# Designing a nanobody against an Ignavibacteria N-acetyltransferase

Target, an N-acetyltransferase from Ignavibacteria: MNDEVKHSKEKQLFFIDIGNQRAELKYFMETENVMNVMNTYVPDSLRGKGIAGKLVEECLHYAKENSCRIIPSCSYVYSYIKKHPEFEAMLLNE

Starting nanobody, numbered sequentially along the chain: QVQLVESGGGLVQAGGSLRLSCAASGSVSDIKSMGWYRQAPGKQRELVAAIYIYVGIYYADSVKGRFTLSRDNAKNTVYLQMNSLKPEDTAVYYCNVLLDEPYWGQGTQVTVSS

Backbone model:
């Protein structure tokens, strides 16, 4: 299984390709320092393998390296941040 | 198709007030956020105030206590009441509405003279 997360800044997308399927996390830069994480998608056949968590973690590390605050606009990302105190300070309004 | 109608901009003297309005129409269900951004000439766009589904209402430090964001969910409309305006508030103000994708208004000019 290819578990390397890739990042397209042009498409504002983190993704993992496995065969002909793609899991992805889409974001939108509201300002140069505020990232809105809009959607996390994992195909049914790839579920239960921790792929969504890998996508979110890579996205959050990228945002941290770039001093961005996070707006979680999907429930998975919001829940992930609430469970991981090391990222909670990155939420906008924290 | 989503359409945003912005209104309420204009020229005002320092210390004055303006109220901005942004109404979203068309295929608008499950709005995840609504808010206002501004951009002055030669500067980066900045977030002024927004309502977000999970984190609630945000105000930039530069406008806290002077600007009030409110919404009418039945009309899919967000309002920005801007009081105690300063020349540094001069900018084009843009409405943004997030559904599955972000949608931007055309912008409305706010000019605050000293």
């Amino acid at each position: 299984m290819n578990d390397e997360v890739k990042h397209s800044k042009e498409k504002q997308l983190f993704f993992i390709d496995i065969g002909n399927q793609r899991a992805e996390l889409k974001y939108f830069m509201e300002t140069e320092n505020v990232m809105n994480v809009m959607n996390t998608y994992v195909p049914d056949s790839l579920r239960g393998k921790g792929i969504a968590g890998k996508l979110v973690e890579e996205c959050l590390h990228y945002a941290k390296e770039n001093s961005c605050r996070i707006i979680p606009s999907c429930s998975y990302v919001y829940s992930y941040i609430k469970k991981h105190p090391e990222f909670e300070a990155m939420l906008l309004n924290e | 198709q989503v359409q945003l109608v912005e209104s309420g901009g204009g020229l005002v003297q320092a210390g004055g007030s303006l109220r901005l309005s942004c109404a979203a129409s068309g295929s608008v269900s499950d709005i995840k956020s609504m808010g206002w951004y501004r951009q002055a000439p030669g500067k980066q766009r900045e977030l002024v105030a927004a309502i977000y589904i999970y984190v609630g209402i945000y105000y930039a430090d530069s406008v806290k206590g002077r600007f009030t964001l409110s919404r009418d969910n039945a009309k899919n409309t967000v309002y920005l009441q801007m009081n105690s305006l300063k020349p540094e508030d001069t900018a084009v103000y843009y409405c943004n509405v997030l559904l599955d994708e972000p949608y931007w208004g055309q912008g409305t000019q706010v000019t605050v003279s000293s």

All structures and outcomes here are computed predictions, and none comes from an assay.

## Variant 1

Q: What happens when the starting nanobody takes Y52R and Y54W in CDR2, with L98K in CDR3?

A: Predicted affinity falls sharply, and no reliable pose emerges. Originally, binder Y52 hydrogen-bonds to target E30 and lies against I71 and L92, binder Y54 covers target P72 through S75 plus Y78, and binder L98 touches target M38. Positive charges may suit these partly nonpolar sites poorly, but no single change can be blamed. The starting design remains the running best.

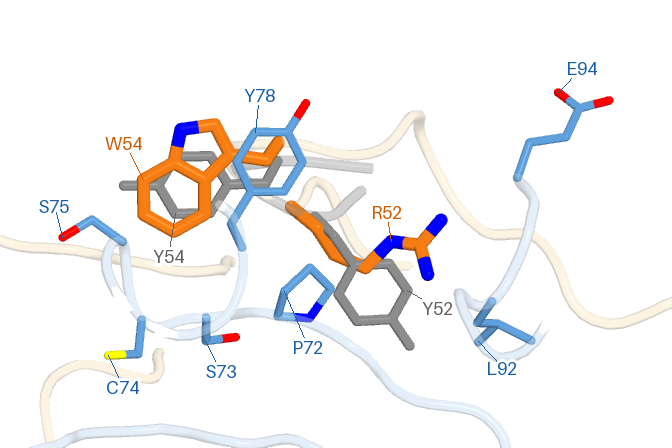
Y54W and Y52R near target P72 to S75, Y78 and L92, with old side chains gray, new ones orange and target residues blue. The close-ups each come from a single predicted structure, whose polar contacts are dashed; some don't hold up in repeat predictions, and the text doesn't count them.

## Variant 2

Q: How do Y54L and I57P in CDR2 fare together with L98V?

A: The variant is predicted to bind worse and is dropped. Binder L54 reaches only Y78 of the target patch that tyrosine covered. Binder P57 keeps the backbone hydrogen bond to target N93, and V98 still meets target M38. Thinner packing at position 54 is a plausible cause.

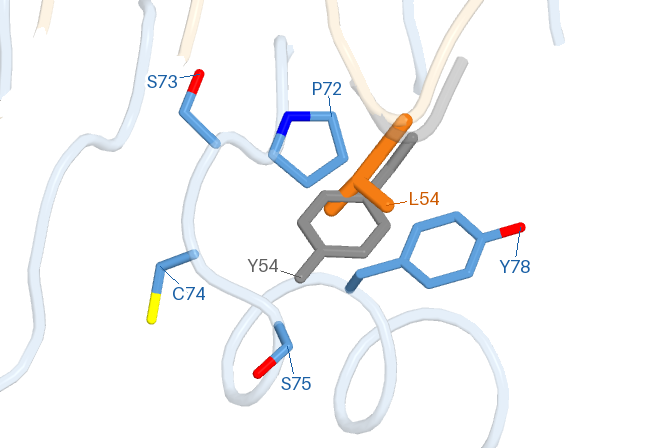
Y54L beside target P72 to S75 and Y78.

## Variant 3

Q: What if Y54L is paired with its neighbor I53L?

A: Predicted binding is about the same, so the starting design stays. Binder position 53 hardly engages the target with either residue. Here L54 reaches target S73, C74 and Y78, and binder V55 also meets Y78, perhaps making up for the missing ring.

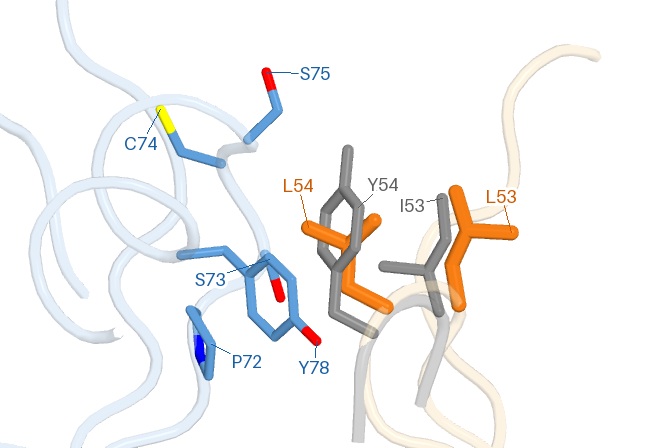
Y54L and I53L beside target P72 to S75 and Y78.

## Variant 4

Q: What follows from V28I in CDR1 and Y58L in CDR2?

A: Predicted affinity rises, and both changes enter the running best. Binder residue 28 has no lasting target contact before or after, while L58 touches target L92 and N93 as tyrosine did. Binder Q44 gains packing with target E32, and binder P102 with target M38, though other contacts disappear. A ring seems unnecessary at position 58, but neither change can be credited alone.

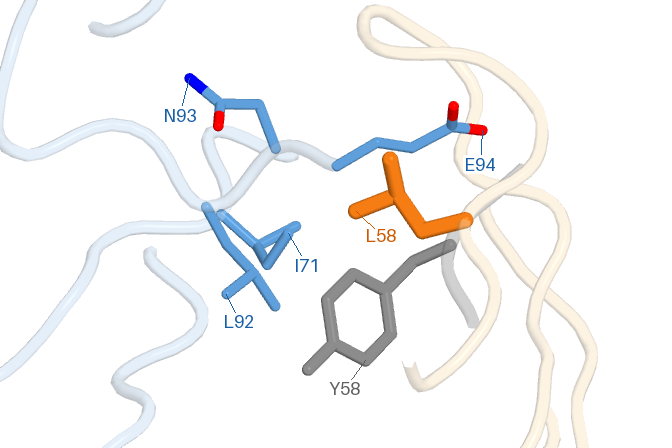
Y58L near target I71, L92, N93 and E94.

## Variant 5

Q: How does the running best respond to Y52I with P102W in CDR3?

A: Predicted binding is much weaker, with no dependable pose, and the pair is discarded. Isoleucine cannot make binder Y52's hydrogen bond to target E30. Tryptophan may also be too large where the compact proline meets target F28 and M38.

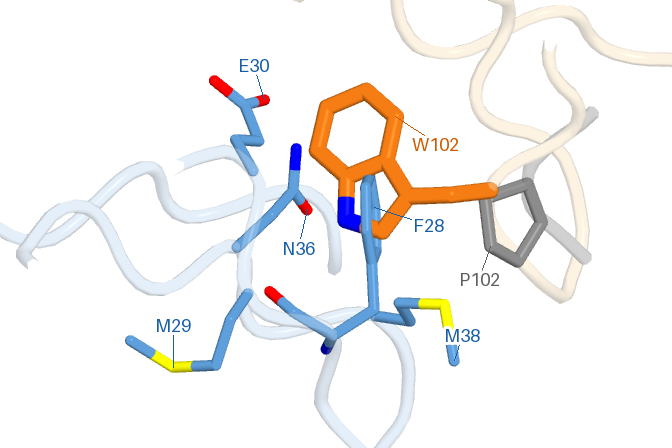
P102W, overlaid on the earlier design's pose, near target F28, E30, N36 and M38.

## Variant 6

Q: What do Y54F, L58M and Y59W, all in CDR2, do together?

A: They are predicted to diminish binding and are not kept. Binder F54 and M58 touch the same target residues as their predecessors, and position 59 loses only a marginal contact with target E94. The contacts do not explain the decline.

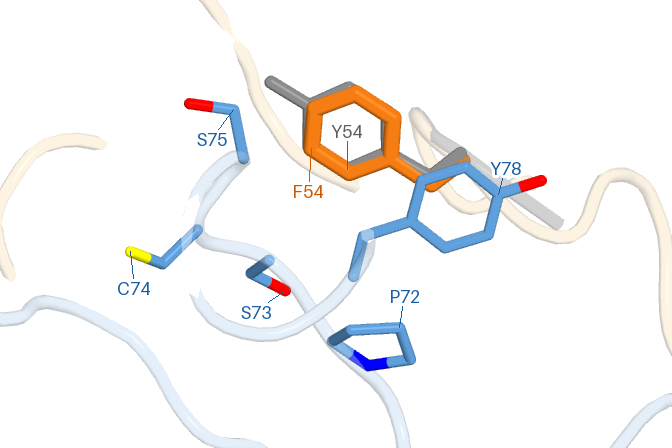
Y54F beside target P72 to S75 and Y78.

## Variant 7

Q: What is the effect of S33L in CDR1 combined with Y54I?

A: Predicted affinity decreases steeply, no trustworthy pose is found, and the running best stands. Binder S33 only grazes target N36, a polar neighbor that may suit leucine poorly. Branched isoleucine may also fail to cover target S73 to S75 and Y78 as flat Y54 does.

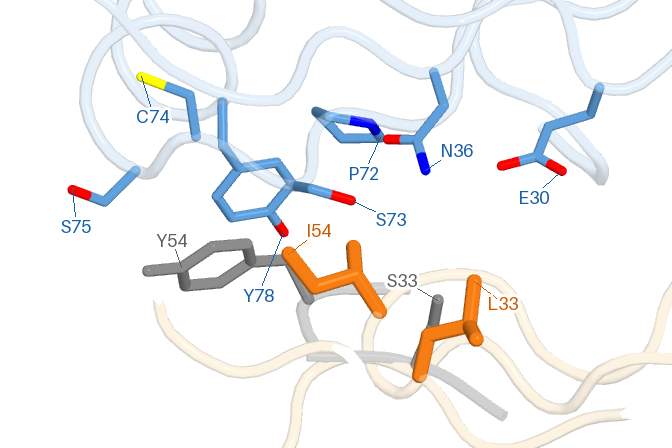
Y54I and S33L near target N36, P72 to S75 and Y78.

## Variant 8

Q: How does Y52I fare alongside Y59K?

A: This variant is predicted to bind far worse, lacks a reliable pose and is set aside. Binder Y59 scarcely reaches target E94, whereas Y52 both bonds to target E30 and rests on I71. Two large losses sharing Y52I suggest that the tyrosine matters, although neither isolates it.

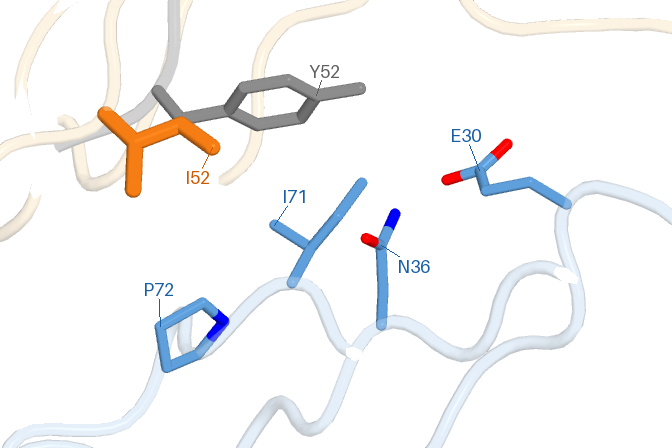
Y52I near target E30, N36, I71 and P72.

## Variant 9

Q: What does L98W in CDR3 do by itself?

A: Predicted affinity falls, so leucine stays. Binder L98 touches target F28 and M38, but tryptophan keeps only M38, and the nanobody shifts. CDR2 gains some packing, while framework Y37 loses its packing with target E30 and T31, and framework Q44 its hydrogen bond to target E32. The larger ring probably displaces the binder.

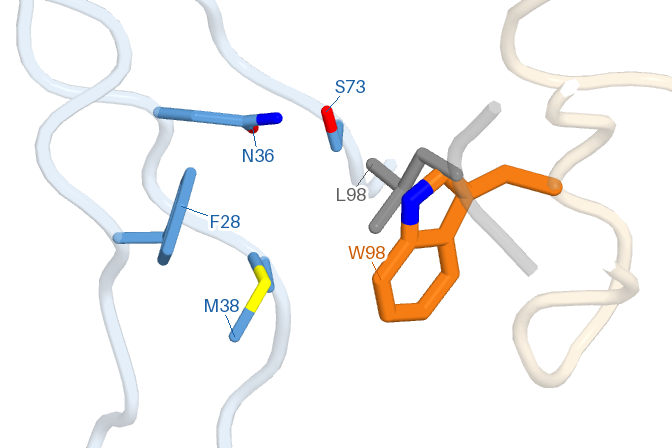
L98W near target F28, N36, M38 and S73.

## Variant 10

Q: What comes of combining I53Y, Y54M and L98Y?

A: Predicted binding is far weaker, and none is retained. Binder Y53 finds no stable partner, and M54 touches only target P72 and Y78. Binder Y98 hydrogen-bonds to the backbone of target M38 but leaves F28. The pose moves and sheds the same framework contacts as with L98W, which suggests that large rings fit position 98 badly even when they add a bond.

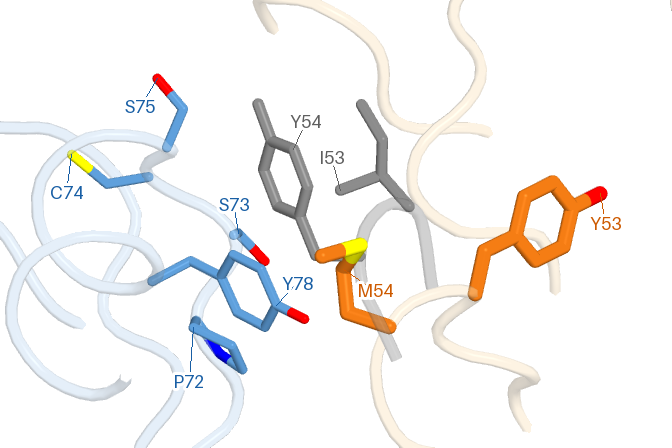
Y54M and I53Y beside target P72 to S75 and Y78.

## Variant 11

Q: What happens with Y52F and L98V?

A: Predicted affinity decreases, leaving the running best unchanged. Binder F52 packs against target I71 and L92 but has no hydroxyl for E30, and binder Y37 loses its hydrogen bond to E30 too. The shorter V98 keeps target M38 but misses F28. Either loss could contribute.

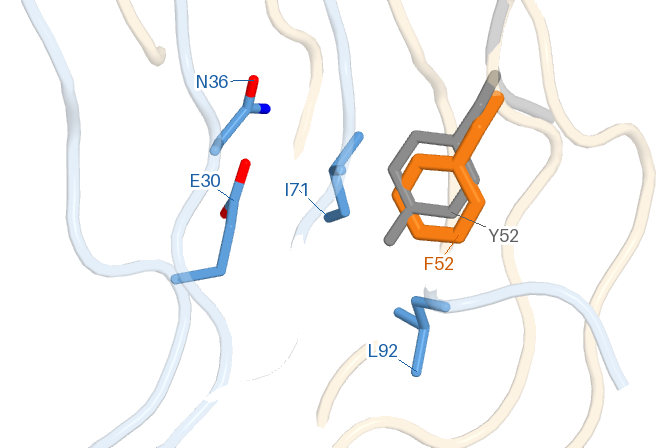
Y52F near target E30, N36, I71 and L92.

## Variant 12

Q: What is the result of V55N in CDR2?

A: This one change is predicted to diminish binding greatly, so valine stays. Binder V55 rests on target P72, whereas asparagine lies against I71. The pose shifts, and framework contacts with target T31 and E32 disappear. A polar amide is probably a poor match for this nonpolar spot.

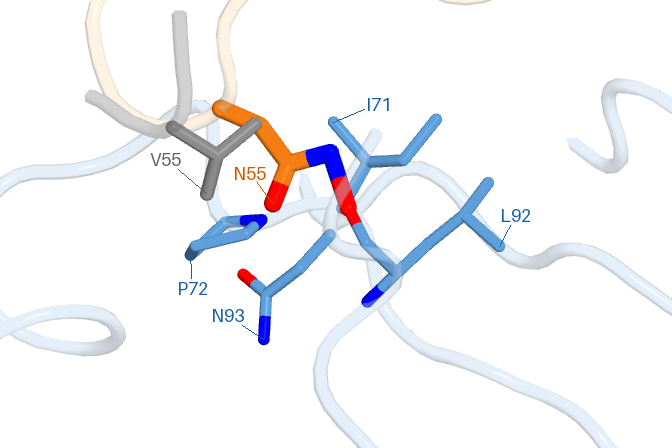
V55N near target I71, P72, L92 and N93.

## Variant 13

Q: How does L58K alter the running best?

A: It is predicted to boost binding and is carried forward. Binder K58 keeps contact with target L92 but gives up N93, so the contacts do not account for the gain. Attraction to the nearby acidic target E94 is conceivable, though no salt bridge from K58 appears.

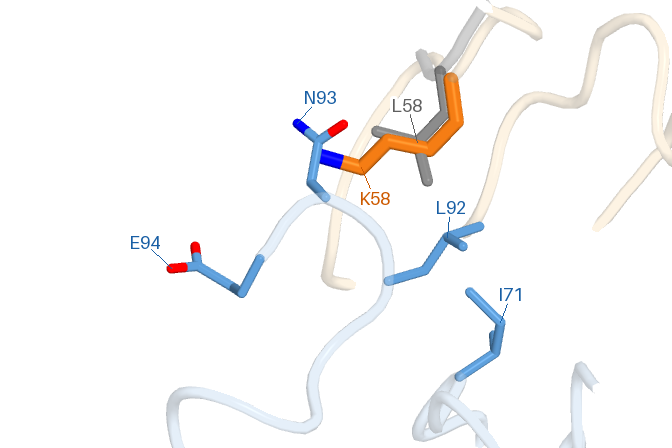
L58K near target I71, L92, N93 and E94.

## Variant 14

Q: What do S33D in CDR1 and D100T and P102Q in CDR3 do together?

A: Predicted affinity increases, and all three join the running best. Where serine barely reached target N36, binder D33 hydrogen-bonds to both N36 and S73, whose polar groups suit a carboxylate. Binder Q102 touches target F28 and M38, where proline had most recently met only F28. Position 100 stays marginal. The new bonds are a likely source of the gain, though this variant cannot separate the changes.

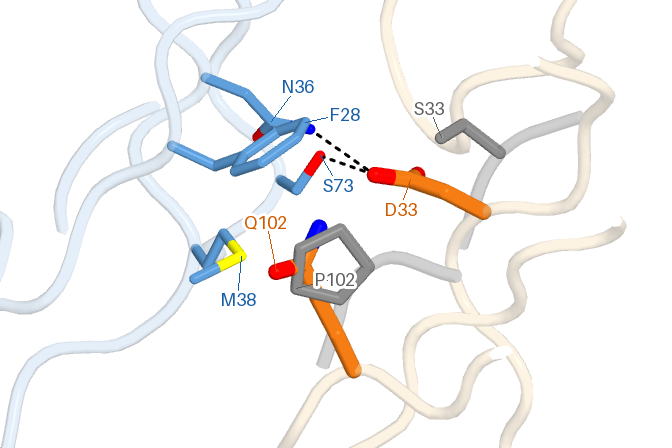
P102Q and S33D near target F28, N36, M38 and S73.

## Variant 15

Q: What does Y54L do on its own at this stage?

A: Predicted binding is weaker, and tyrosine is retained. Binder L54 holds target P72 and Y78 but loses S73 and S75, and binder I53 also loses S73. The ring apparently covers this patch better, although the even result of variant 3 suggests that the cost depends on context.

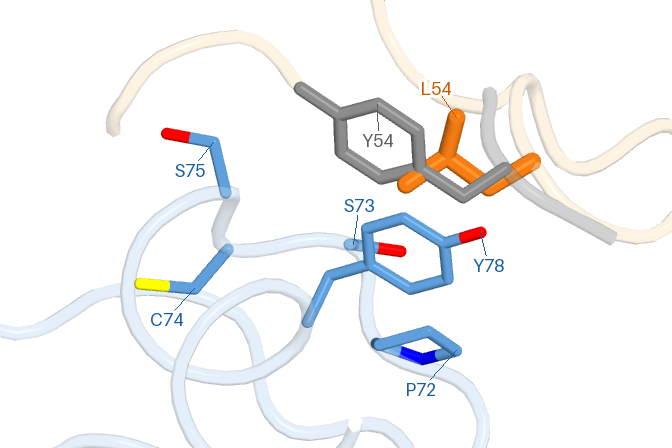
Y54L beside target P72 to S75 and Y78.

## Variant 16

Q: How does the pair K58M and Q102W fare?

A: It is predicted to bind worse and is dropped. Binder M58 adds target V34 to its L92 contact, and W102 keeps target F28 and M38. Elsewhere, binder Y37, Y54 and W104 lose packing with target E30, S73 and F28, respectively. The bulky tryptophan may disturb its surroundings, but its effect is not isolated.

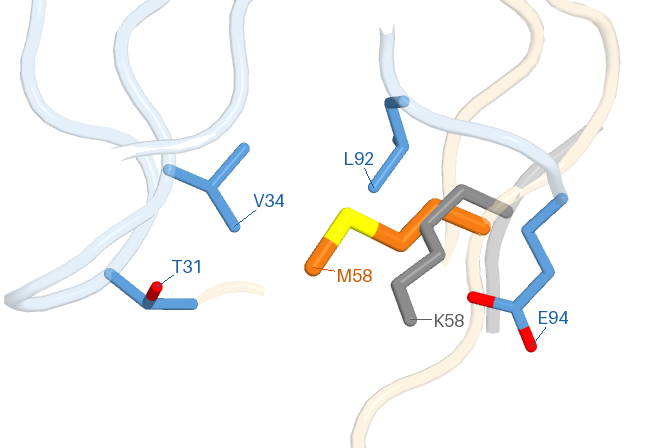
K58M near target T31, V34, L92 and E94.

## Variant 17

Q: What if K58L returns leucine to that position?

A: Predicted affinity is essentially unchanged, so lysine stays. Both binder residues touch target L92, and binder V55 gains a backbone hydrogen bond to target N93. Lysine's advantage in variant 13 therefore seems to depend on context, and a positive charge does not look essential.

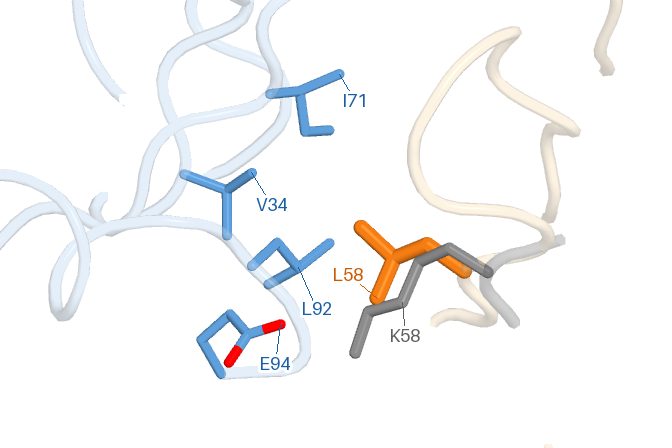
K58L near target V34, I71, L92 and E94.

## Variant 18

Q: What follows from V55W together with Q102W?

A: Predicted affinity falls drastically, with no credible pose, and both changes are discarded. Binder V55 had been resting on target I71, and Q102 on target F28 and M38. Variant 16 held a pose with W102, so crowding at position 55 plausibly adds to the damage.

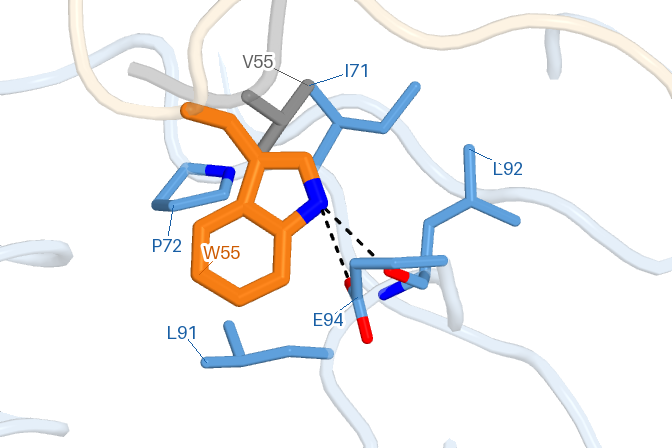
V55W near target I71, P72, L91, L92 and E94.

## Variant 19

Q: What happens when D33S restores the original serine?

A: The nanobody is predicted to bind worse, so aspartate stays. The hydrogen bonds to target N36 and S73 vanish. Binder K32 also loses its bond to the backbone of target M38, and binder I53 and Y54 lose target S73. This isolates a contribution from D33, which appears to steady its neighbors as well.

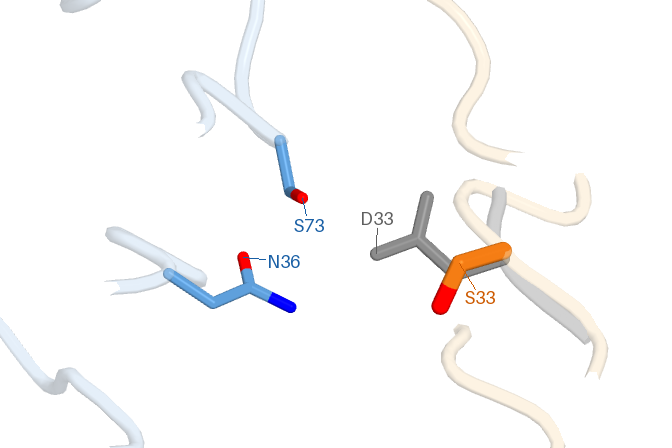
D33S near target N36 and S73.

## The resulting design

The overall best is variant 14, which carries V28I, S33D, Y58K, D100T and P102Q. It is predicted to bind far better than the starting nanobody, and its interface is modelled with confidence.

Final sequence: QVQLVESGGGLVQAGGSLRLSCAASGSISDIKDMGWYRQAPGKQRELVAAIYIYVGIKYADSVKGRFTLSRDNAKNTVYLQMNSLKPEDTAVYYCNVLLTEQYWGQGTQVTVSS

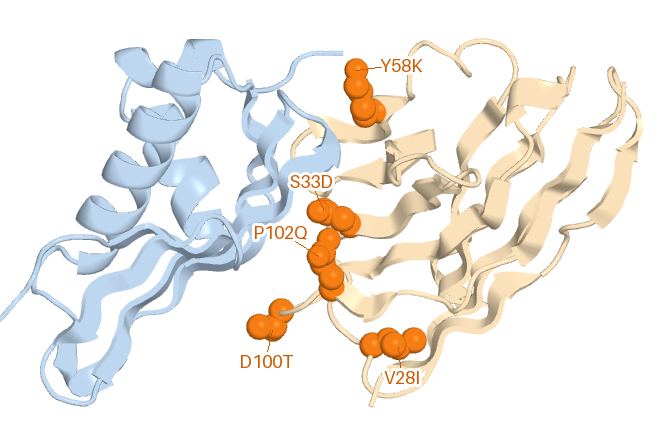
The final complex, with the target pale blue, the binder pale orange and side chains that differ from the start as orange spheres.

## What this target wants from a binder

The predictions favor hydrogen-bonding side chains at the target's polar sites. Binder D33 pairs with target N36 and S73, and binder Y37 and Y52 offer hydroxyls to target E30. Binder K32 bonds to the backbone of target M38 and S73, and binder K64 forms a salt bridge with target E94, though K32, Y37 and K64 were never varied.

For packing, they favor tyrosine at binder position 54, across target P72, S73, S75 and Y78, and a small nonpolar valine at 55, by target I71. Binder L98, Q102 and W104 cover target F28 and M38 between them. Position 58, against target L92, accepts lysine or leucine.

The predictions argue against a polar amide at 55, a large ring at 98 and serine in place of D33. Replacing Y52, or putting tryptophan at 55 or 102, also looks unfavorable, although those changes were tried only in combination.